Biochemist: The target is a carboxymuconolactone decarboxylase-like domain-containing protein from Bacteroidota.

Target sequence: MNTLQPLTMEQANENSQAIFTGIKSKIGMLPNLYATMGVSDKLLGGFLSFTELLKSGEFSAKEYEAIALATSQANGCAYCLSAHTAIGKMNGFSEADTIALRTNTIADKKLNALVTLASAFVNTKGHPSDSSVQNFFEAGYNKSAFAELIAIVSLTTITNTVFHNGGFEIDFPKAQNLEHLQTV

Starting minibinder: MSLDELIPEFTLENMAGPADEAEELLEEVKRLGAEMVLKYKNDTGEDAERLREYAFDMYEILEYFAERNPDNENIQRAARAFAEKKALFEQ

A model of the two together, with the target as the first chain:
Amino acid sequence: MNTLQPLTMEQANENSQAIFTGIKSKIGMLPNLYATMGVSDKLLGGFLSFTELLKSGEFSAKEYEAIALATSQANGCAYCLSAHTAIGKMNGFSEADTIALRTNTIADKKLNALVTLASAFVNTKGHPSDSSVQNFFEAGYNKSAFAELIAIVSLTTITNTVFHNGGFEIDFPKAQNLEHLQTV
Amino acid sequence: MSLDELIPEFTLENMAGPADEAEELLEEVKRLGAEMVLKYKNDTGEDAERLREYAFDMYEILEYFAERNPDNENIQRAARAFAEKKALFEQ
């Protein structure tokens, strides 16, 4: 049973209709995730506004997608993995890179410190080890980045949780399933 | 030249990109693609292989969305531009 379903334009309230129209204007499609979040215009509108603010923060688009991939792997969301794999590839990650980000094995040490800490926030319920936090700072990130990482992991977890309770069709090219390859 | 200098930043909110930036990117990628093809014929480099992989991935992704959005001119234009890039690397 899926508690949430994607709305049609007619099913959405006026505020969500305006948001859906804006999304279609900017990206040319309405992802099923956003059509589902629009059951509450406060959820969808708030999520998009907060995400927009973070785009001008401490992380590049590639770093944002890396955080989203690691978080979505740790939470087990096939939809979000598929979406962020597509966007990550558009930003220059290879298929192998996206798998390495999801498994915390990317060769770039700074980026690996980032995704390791992102995964740790999920896996420890917000209590990462001192060493993972220290590695993040030693890699060159600052406290502002640490705070924004918390926000991005949390925002990504919202989308992972919506998918777990919606189970809607994945409308992105499907990412590889790695469940049998994880060792944690 | 690097791949990061070649492409704009993409987010879910701007996946197709603005039309004027796409046109400028297309011309720059055509020029750099031709330079990379010449280098590939005489020297195999990690950069050339990365560009080939990127072009293939972009074509696959954009064709996926183009099939589902026939009336979106930005998506159709982006898909065509990356089909041309892919062709440059398949000689």
């Amino acid at each position: 049973m899926n508690t949430l379903q994607p709305l049609t334009m007619e099913q959405a309230n006026e505020n969500s209709q305006a948001i859906f129209t804006g999304i279609k204007s900017k990206i040319g499609m309405l992802p099923n995730l956003y059509a589902t979040m629009g059951v509450s215009d406060k959820l969808l509108g708030g999520f998009l506004s907060f995400t927009e603010l973070l785009k001008s923060g401490e992380f590049s688009a590639k770093e944002y997608e890396a955080i989203a991939l690691a978080t979505s792997q740790a939470n087990g969301c096939a939809y979000c993995l598929s979406a962020h794999t597509a966007i990550g590839k558009m930003n220059g990650f290879s298929e192998a890179d996206t798998i390495a980000l999801r498994t915390n094995t990317i060769a770039d040490k700074k980026l690996n410190a980032l995704v390791t800490l992102a995964s740790a926030f999920v896996n420890t319920k917000g209590h990462p080890s001192d060493s993972s936090v220290q590695n993040f700072f030693e890699a060159g990130y600052n406290k502002s980045a640490f705070a924004e990482l918390i926000a991005i992991v949390s925002l990504t977890t919202i989308t992972n949780t919506v998918f777990h309770n919606g189970g809607f069709e994945i409308d992105f090219p499907k990412a590889q399933n790695l469940e049998h390859l994880q060792t944690v | 030249m690097s791949l990061d200098e070649l492409i704009p930043e993409f987010t879910l909110e701007n996946m197709a990109g603005p039309a004027d930036e796409a046109e400028e990117l297309l011309e720059e990628v055509k020029r750099l693609g031709a330079e990379m093809v010449l280098k590939y014929k005489n020297d195999t480099g990690e950069d050339a292989e990365r560009l080939r992989e990127y072009a293939f991935d972009m074509y696959e992704i954009l064709e996926y969305f183009a099939e589902r959005n026939p009336d979106n001119e930005n998506i159709q234009r982006a898909a065509r531009a990356f089909a041309e890039k892919k062709a440059l690397f398949e000689q």

Structural biologist: Every structure and every effect on binding here is a model's prediction, with nothing measured.

Biochemist: What does P8A do to the binder?

Structural biologist: P8, in helix 1, only grazes target N91. Predicted binding is reduced, so the starting design stays the baseline. The variant cannot be placed reliably on the target; perhaps proline's rigidity helps position the following loop.

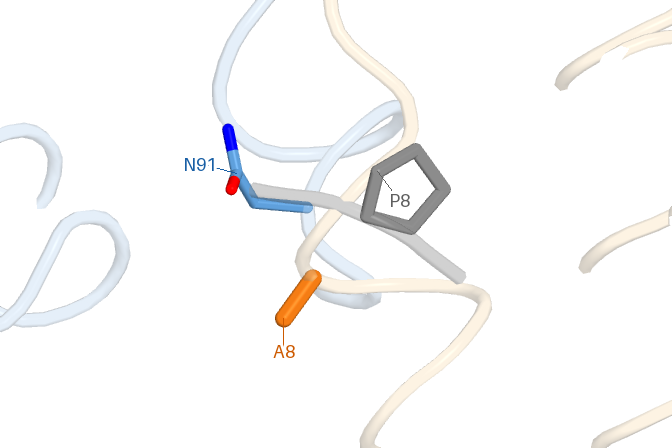
P8A beside target N91, with the old side chain gray, the new one orange and the target blue. Each close-up shows one of several predicted models, with close polar atoms joined by dashes; some don't hold up in repeat predictions, and the text doesn't count them.

Biochemist: And L3P/E53D/Y54S?

Structural biologist: L3 has no stable contact. In helix 3, E53 rests against target S94, while Y54 meets target M90 and G92 and hydrogen-bonds to that methionine's backbone. The variant underperforms badly in silico and is dropped. No dependable pose emerges; losing the aromatic ring or putting proline in a helix could each be responsible.

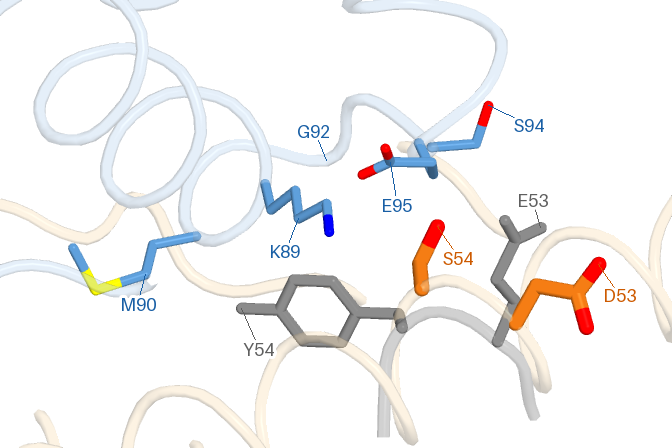
Y54S and E53D with target M90, G92 and S94.

Biochemist: What about N14S/A16G/D20E?

Structural biologist: N14, in the loop, brushes target I27, and the other two make no lasting contact. Predicted binding is improved, making this the baseline. G16 forms a backbone hydrogen bond with target G28, and binder F65 reaches target P173, although hydrogen bonds to target M90 and N91 disappear. Glycine may let the loop approach more closely, but its effect is not isolated.

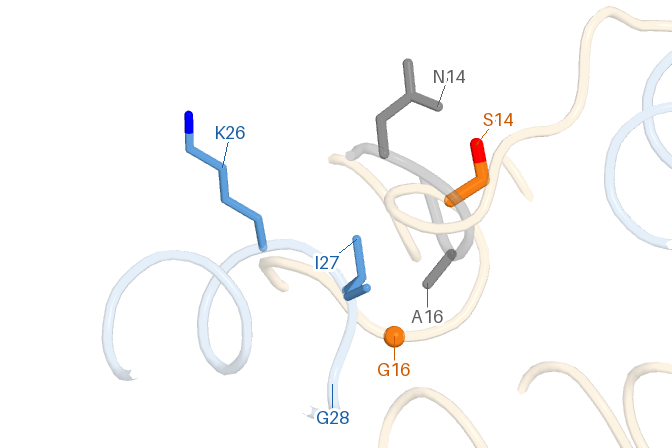
A16G and N14S with target K26, I27 and G28.

Biochemist: How does E9M/A22R/E73P fare?

Structural biologist: Only E9 touches the target, lightly, at N91. This variant outperforms the baseline in silico and replaces it. None of the new side chains holds a contact, but binder I7 settles against target N91 and G92, and the loop trades backbone hydrogen bonds with target K26 and G28 for one between binder G17 and target S25. The benefit is probably indirect.

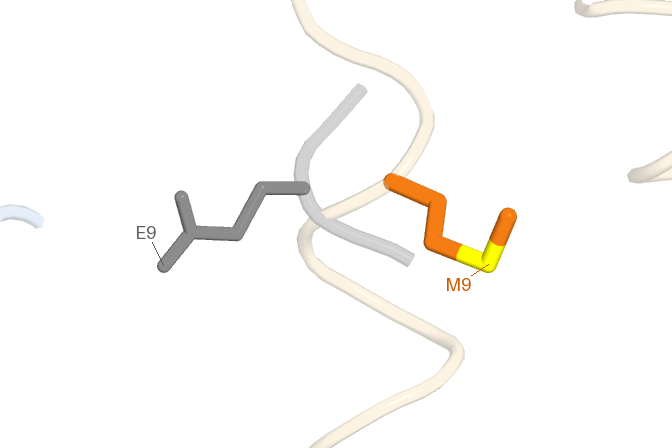
E9M, with the old binder superimposed on the new pose.

Biochemist: What happens with I7H/G16L/E53L?

Structural biologist: I7 lies against target N91 and G92, G16 skims target S25 through G28, and E53 meets target S94. Predicted binding is sharply reduced, so the baseline stands. H7 retains only target N91, L16 reaches target M29, and L53 loses contact. Binder E13's salt bridge to target K26 goes, as does the bond to target S25, suggesting that bulk at position 16 may displace the loop.

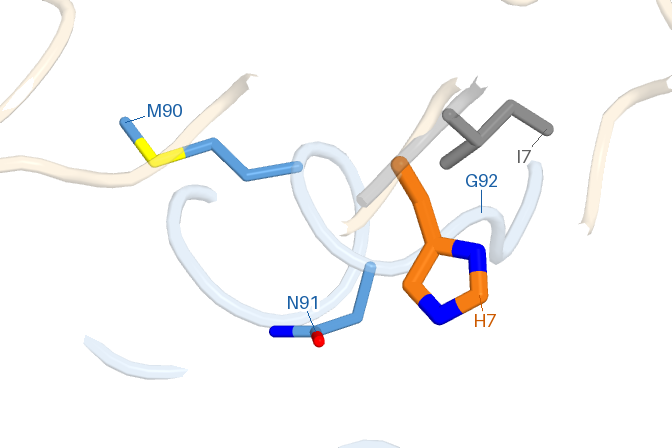
I7H with target M90, N91 and G92.

Biochemist: And D57G/M58L/Y64N?

Structural biologist: All sit in helix 3. D57 forms a salt bridge with target K89, and M58 touches target M90. Y64 lies across target D171, F172 and P173, hydrogen-bonding to the target backbone at I170 and F172. The variant underperforms heavily in silico and is discarded. It has no reliable placement, plausibly because a charge pair and a ring vanish while glycine loosens the helix.

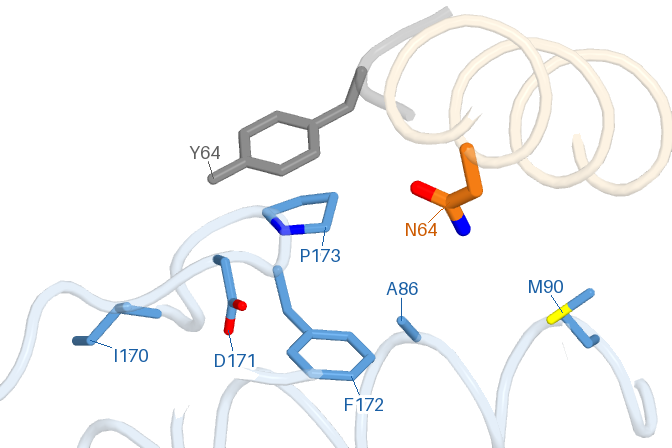
Y64N, overlaid on the earlier design's pose, with target I170, D171, F172 and P173.

Biochemist: What does S2T do?

Structural biologist: S2, near the amino terminus, has no persistent target contact. Predicted binding is improved, and T2 joins the baseline. It makes no steady contact either, so the interface offers no explanation.

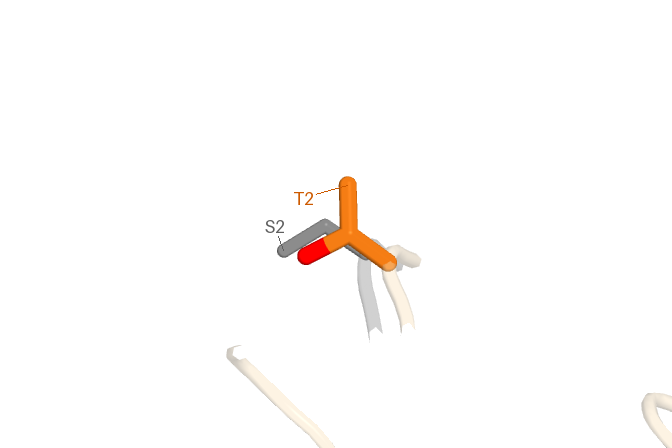
The binder's S2T substitution.

Biochemist: How about L12P/G16A/K85M?

Structural biologist: L12 nestles against target I27 and I87, G16 still skims the target, and K85 in helix 4 has no stable partner there. This one underperforms in silico and is not kept. P12 loses both contacts, A16 touches target I27, and the bond to target S25 breaks. Lost hydrophobic packing or a stiffer loop could account for it.

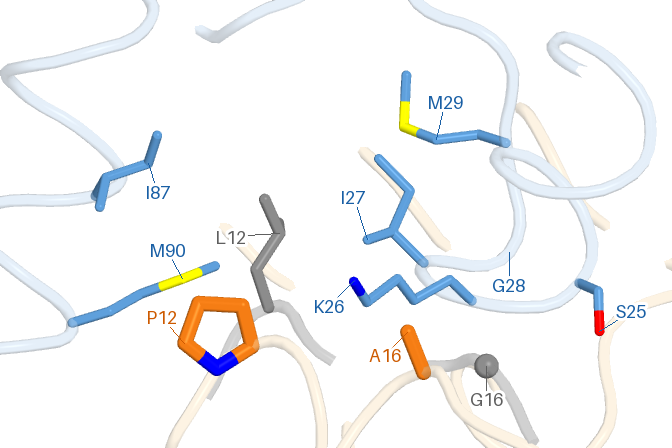
L12P and G16A with target S25, I27 and I87.

Biochemist: And K85L alone?

Structural biologist: Again, the lysine makes no lasting target contact. The variant outperforms in silico and becomes the baseline. L85 doesn't engage the target either; binder F65 gains target P173, while binder Y54 loosens from target M90. Leucine might stabilize helix 4, but the contacts leave the cause unclear.

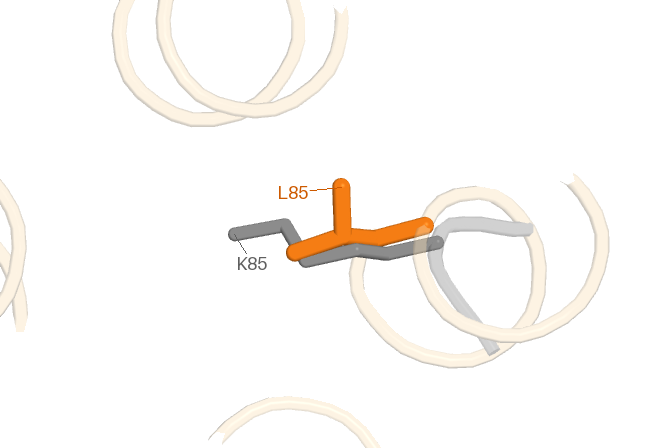
The binder's K85L substitution.

Biochemist: What comes of K30A/M36F/R80E?

Structural biologist: These positions in helices 2 and 4 have no steady hold on the target. Predicted binding is reduced, and the set is dropped. The replacements make no contacts, yet binder I7 loses target N91 and G92, and binder M15 loses target M29. A shift within the binder's fold is possible.

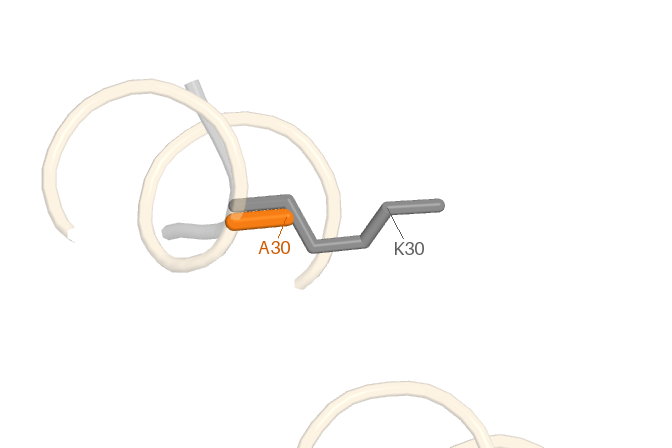
The binder's K30A substitution.

Biochemist: What about L12A/Y54N/Y64F?

Structural biologist: L12 now touches target I27, I87 and M90, Y54 grazes target K89 and M90, and Y64 has its packing and hydrogen bonds as before. In silico the variant underperforms by a wide margin, leaving the baseline in place. A12 keeps only target I27, and N54 brushes target K89 and G92. F64 preserves the packing but, without a hydroxyl, loses the hydrogen bonds. Both the smaller loop residue and the missing hydroxyl may matter.

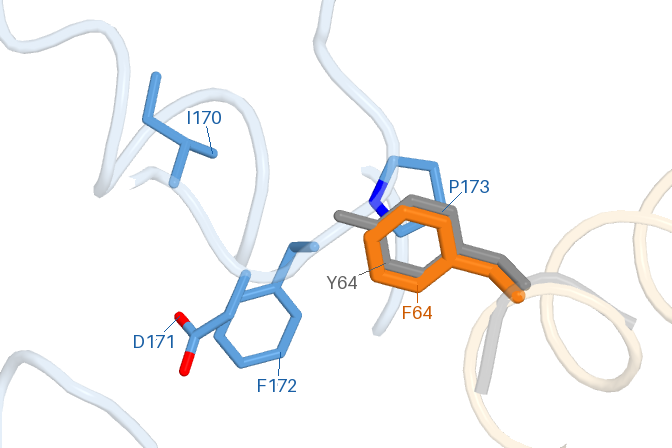
Y64F with target I170, D171, F172 and P173.

Biochemist: And L6F/R80E/A81V?

Structural biologist: None of the three consistently touches the target. Predicted binding is improved, and all enter the baseline. They remain off the interface, while binder Y54 regains target M90 and binder F65 loses target P173, which hardly explains the gain. R80E also appeared in a losing variant, so its own effect is unresolved.

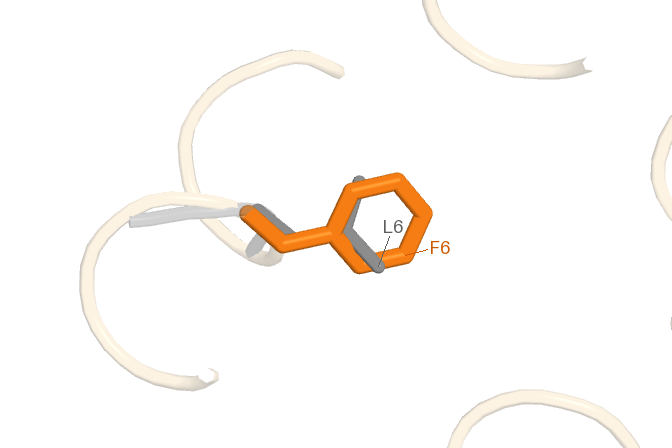
The binder's L6F substitution.

Biochemist: How does I7Y/G16A/Y64K do?

Structural biologist: I7 contacts target N91 and G92, G16 skims target S25 through G28, and Y64 engages target I170 through P173. The variant underperforms in silico and is set aside. Y7 keeps only target G92, and A16 presses on target K26 and I27 as the bond to target S25 disappears. K64 retains the packing without the hydrogen bonds. A new salt bridge from binder R68 to target E169 apparently cannot compensate.

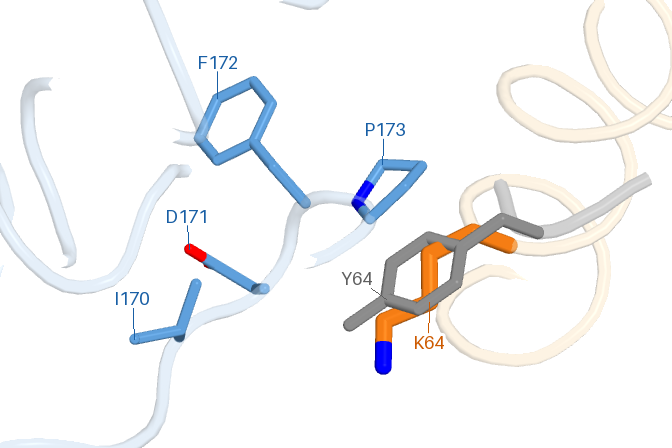
Y64K with target I170, D171, F172 and P173.

Biochemist: What happens with F10I/L12W/D57Y?

Structural biologist: F10 grazes target M90, L12 sits against target I27, I87 and M90, and D57 pairs with target K89. Predicted binding is greatly reduced, so none is kept. I10 still grazes, and W12 spreads over target I27, M29, P31, I87 and F172. Y57 touches target K89 without a salt bridge, and binder E13 switches from target K26 to K55. Broader packing seems a poor trade for the original charge pairs.

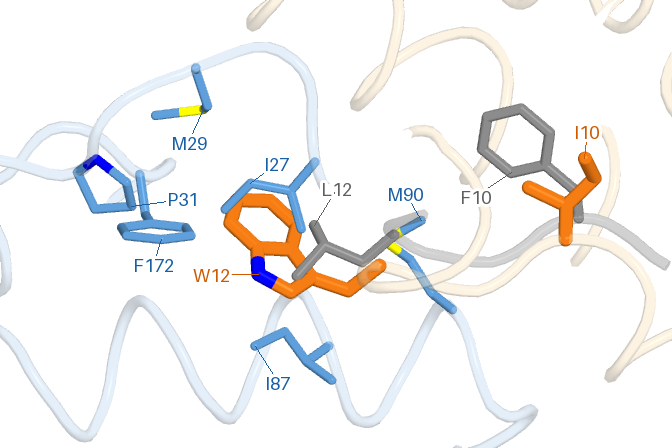
L12W and F10I with target I27, M29, P31, I87, M90 and F172.

Biochemist: And S14D?

Structural biologist: S14, in the loop, has no regular target partner. Predicted binding is essentially unchanged, and serine stays. Aspartate finds no partner either, which may explain the tolerance, although binder L12 loses target M90.

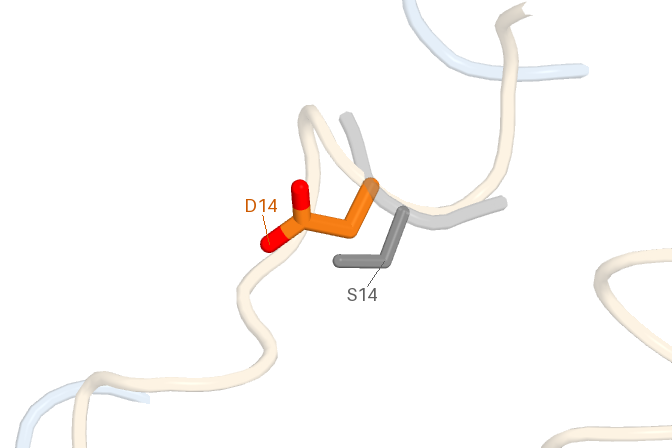
The binder's S14D substitution.

Biochemist: Which design comes out best?

Structural biologist: The one carrying S2T/L6F/E9M/N14S/A16G/D20E/A22R/E73P/R80E/A81V/K85L, which far outperforms the start in silico and has a confidently predicted interface.

Its sequence: MTLDEFIPMFTLESMGGPAEEREELLEEVKRLGAEMVLKYKNDTGEDAERLREYAFDMYEILEYFAERNPDNPNIQRAAEVFAELKALFEQ

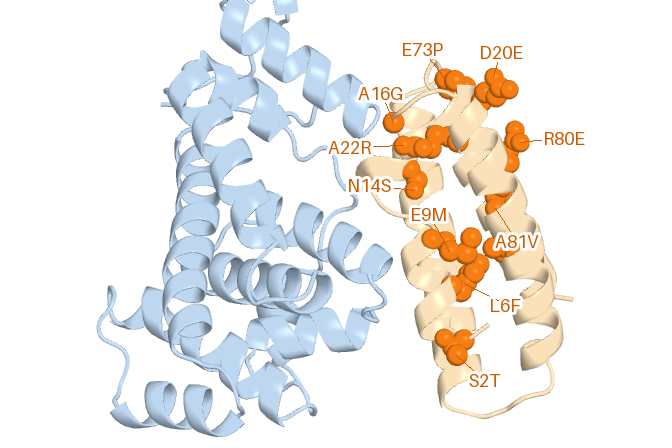
The final complex, with the target pale blue, the binder pale orange and side chains that differ from the start as orange spheres.

Biochemist: So what does this target want from a binder?

Structural biologist: The predictions favor a helix and a loop working together. On binder helix 3, that means acidic D57 for target K89, E53 beside target S94 and E95, and nonpolar surfaces from Y54, M58 and I61 around target A86, K89 and M90. Binder F65 covers target M29 and F172, while Y64 offers both a ring and a hydroxyl to target I170 through P173.

Before and within the loop, they favor aliphatic I7 against target N91 and G92, medium-sized hydrophobic L12 against target I27, I87 and M90, acidic E13 for target K26, and M15 against target M29. Glycines at binder positions 16 and 17 appear to let the backbone bond to target S25.

They disfavor variants that enlarge G16, replace L12 or Y64, shrink Y54 or remove D57's charge, though those substitutions always came with others. P8A is disfavored on its own. The predicted gains came from positions with little or no target contact, with the central side chains left intact.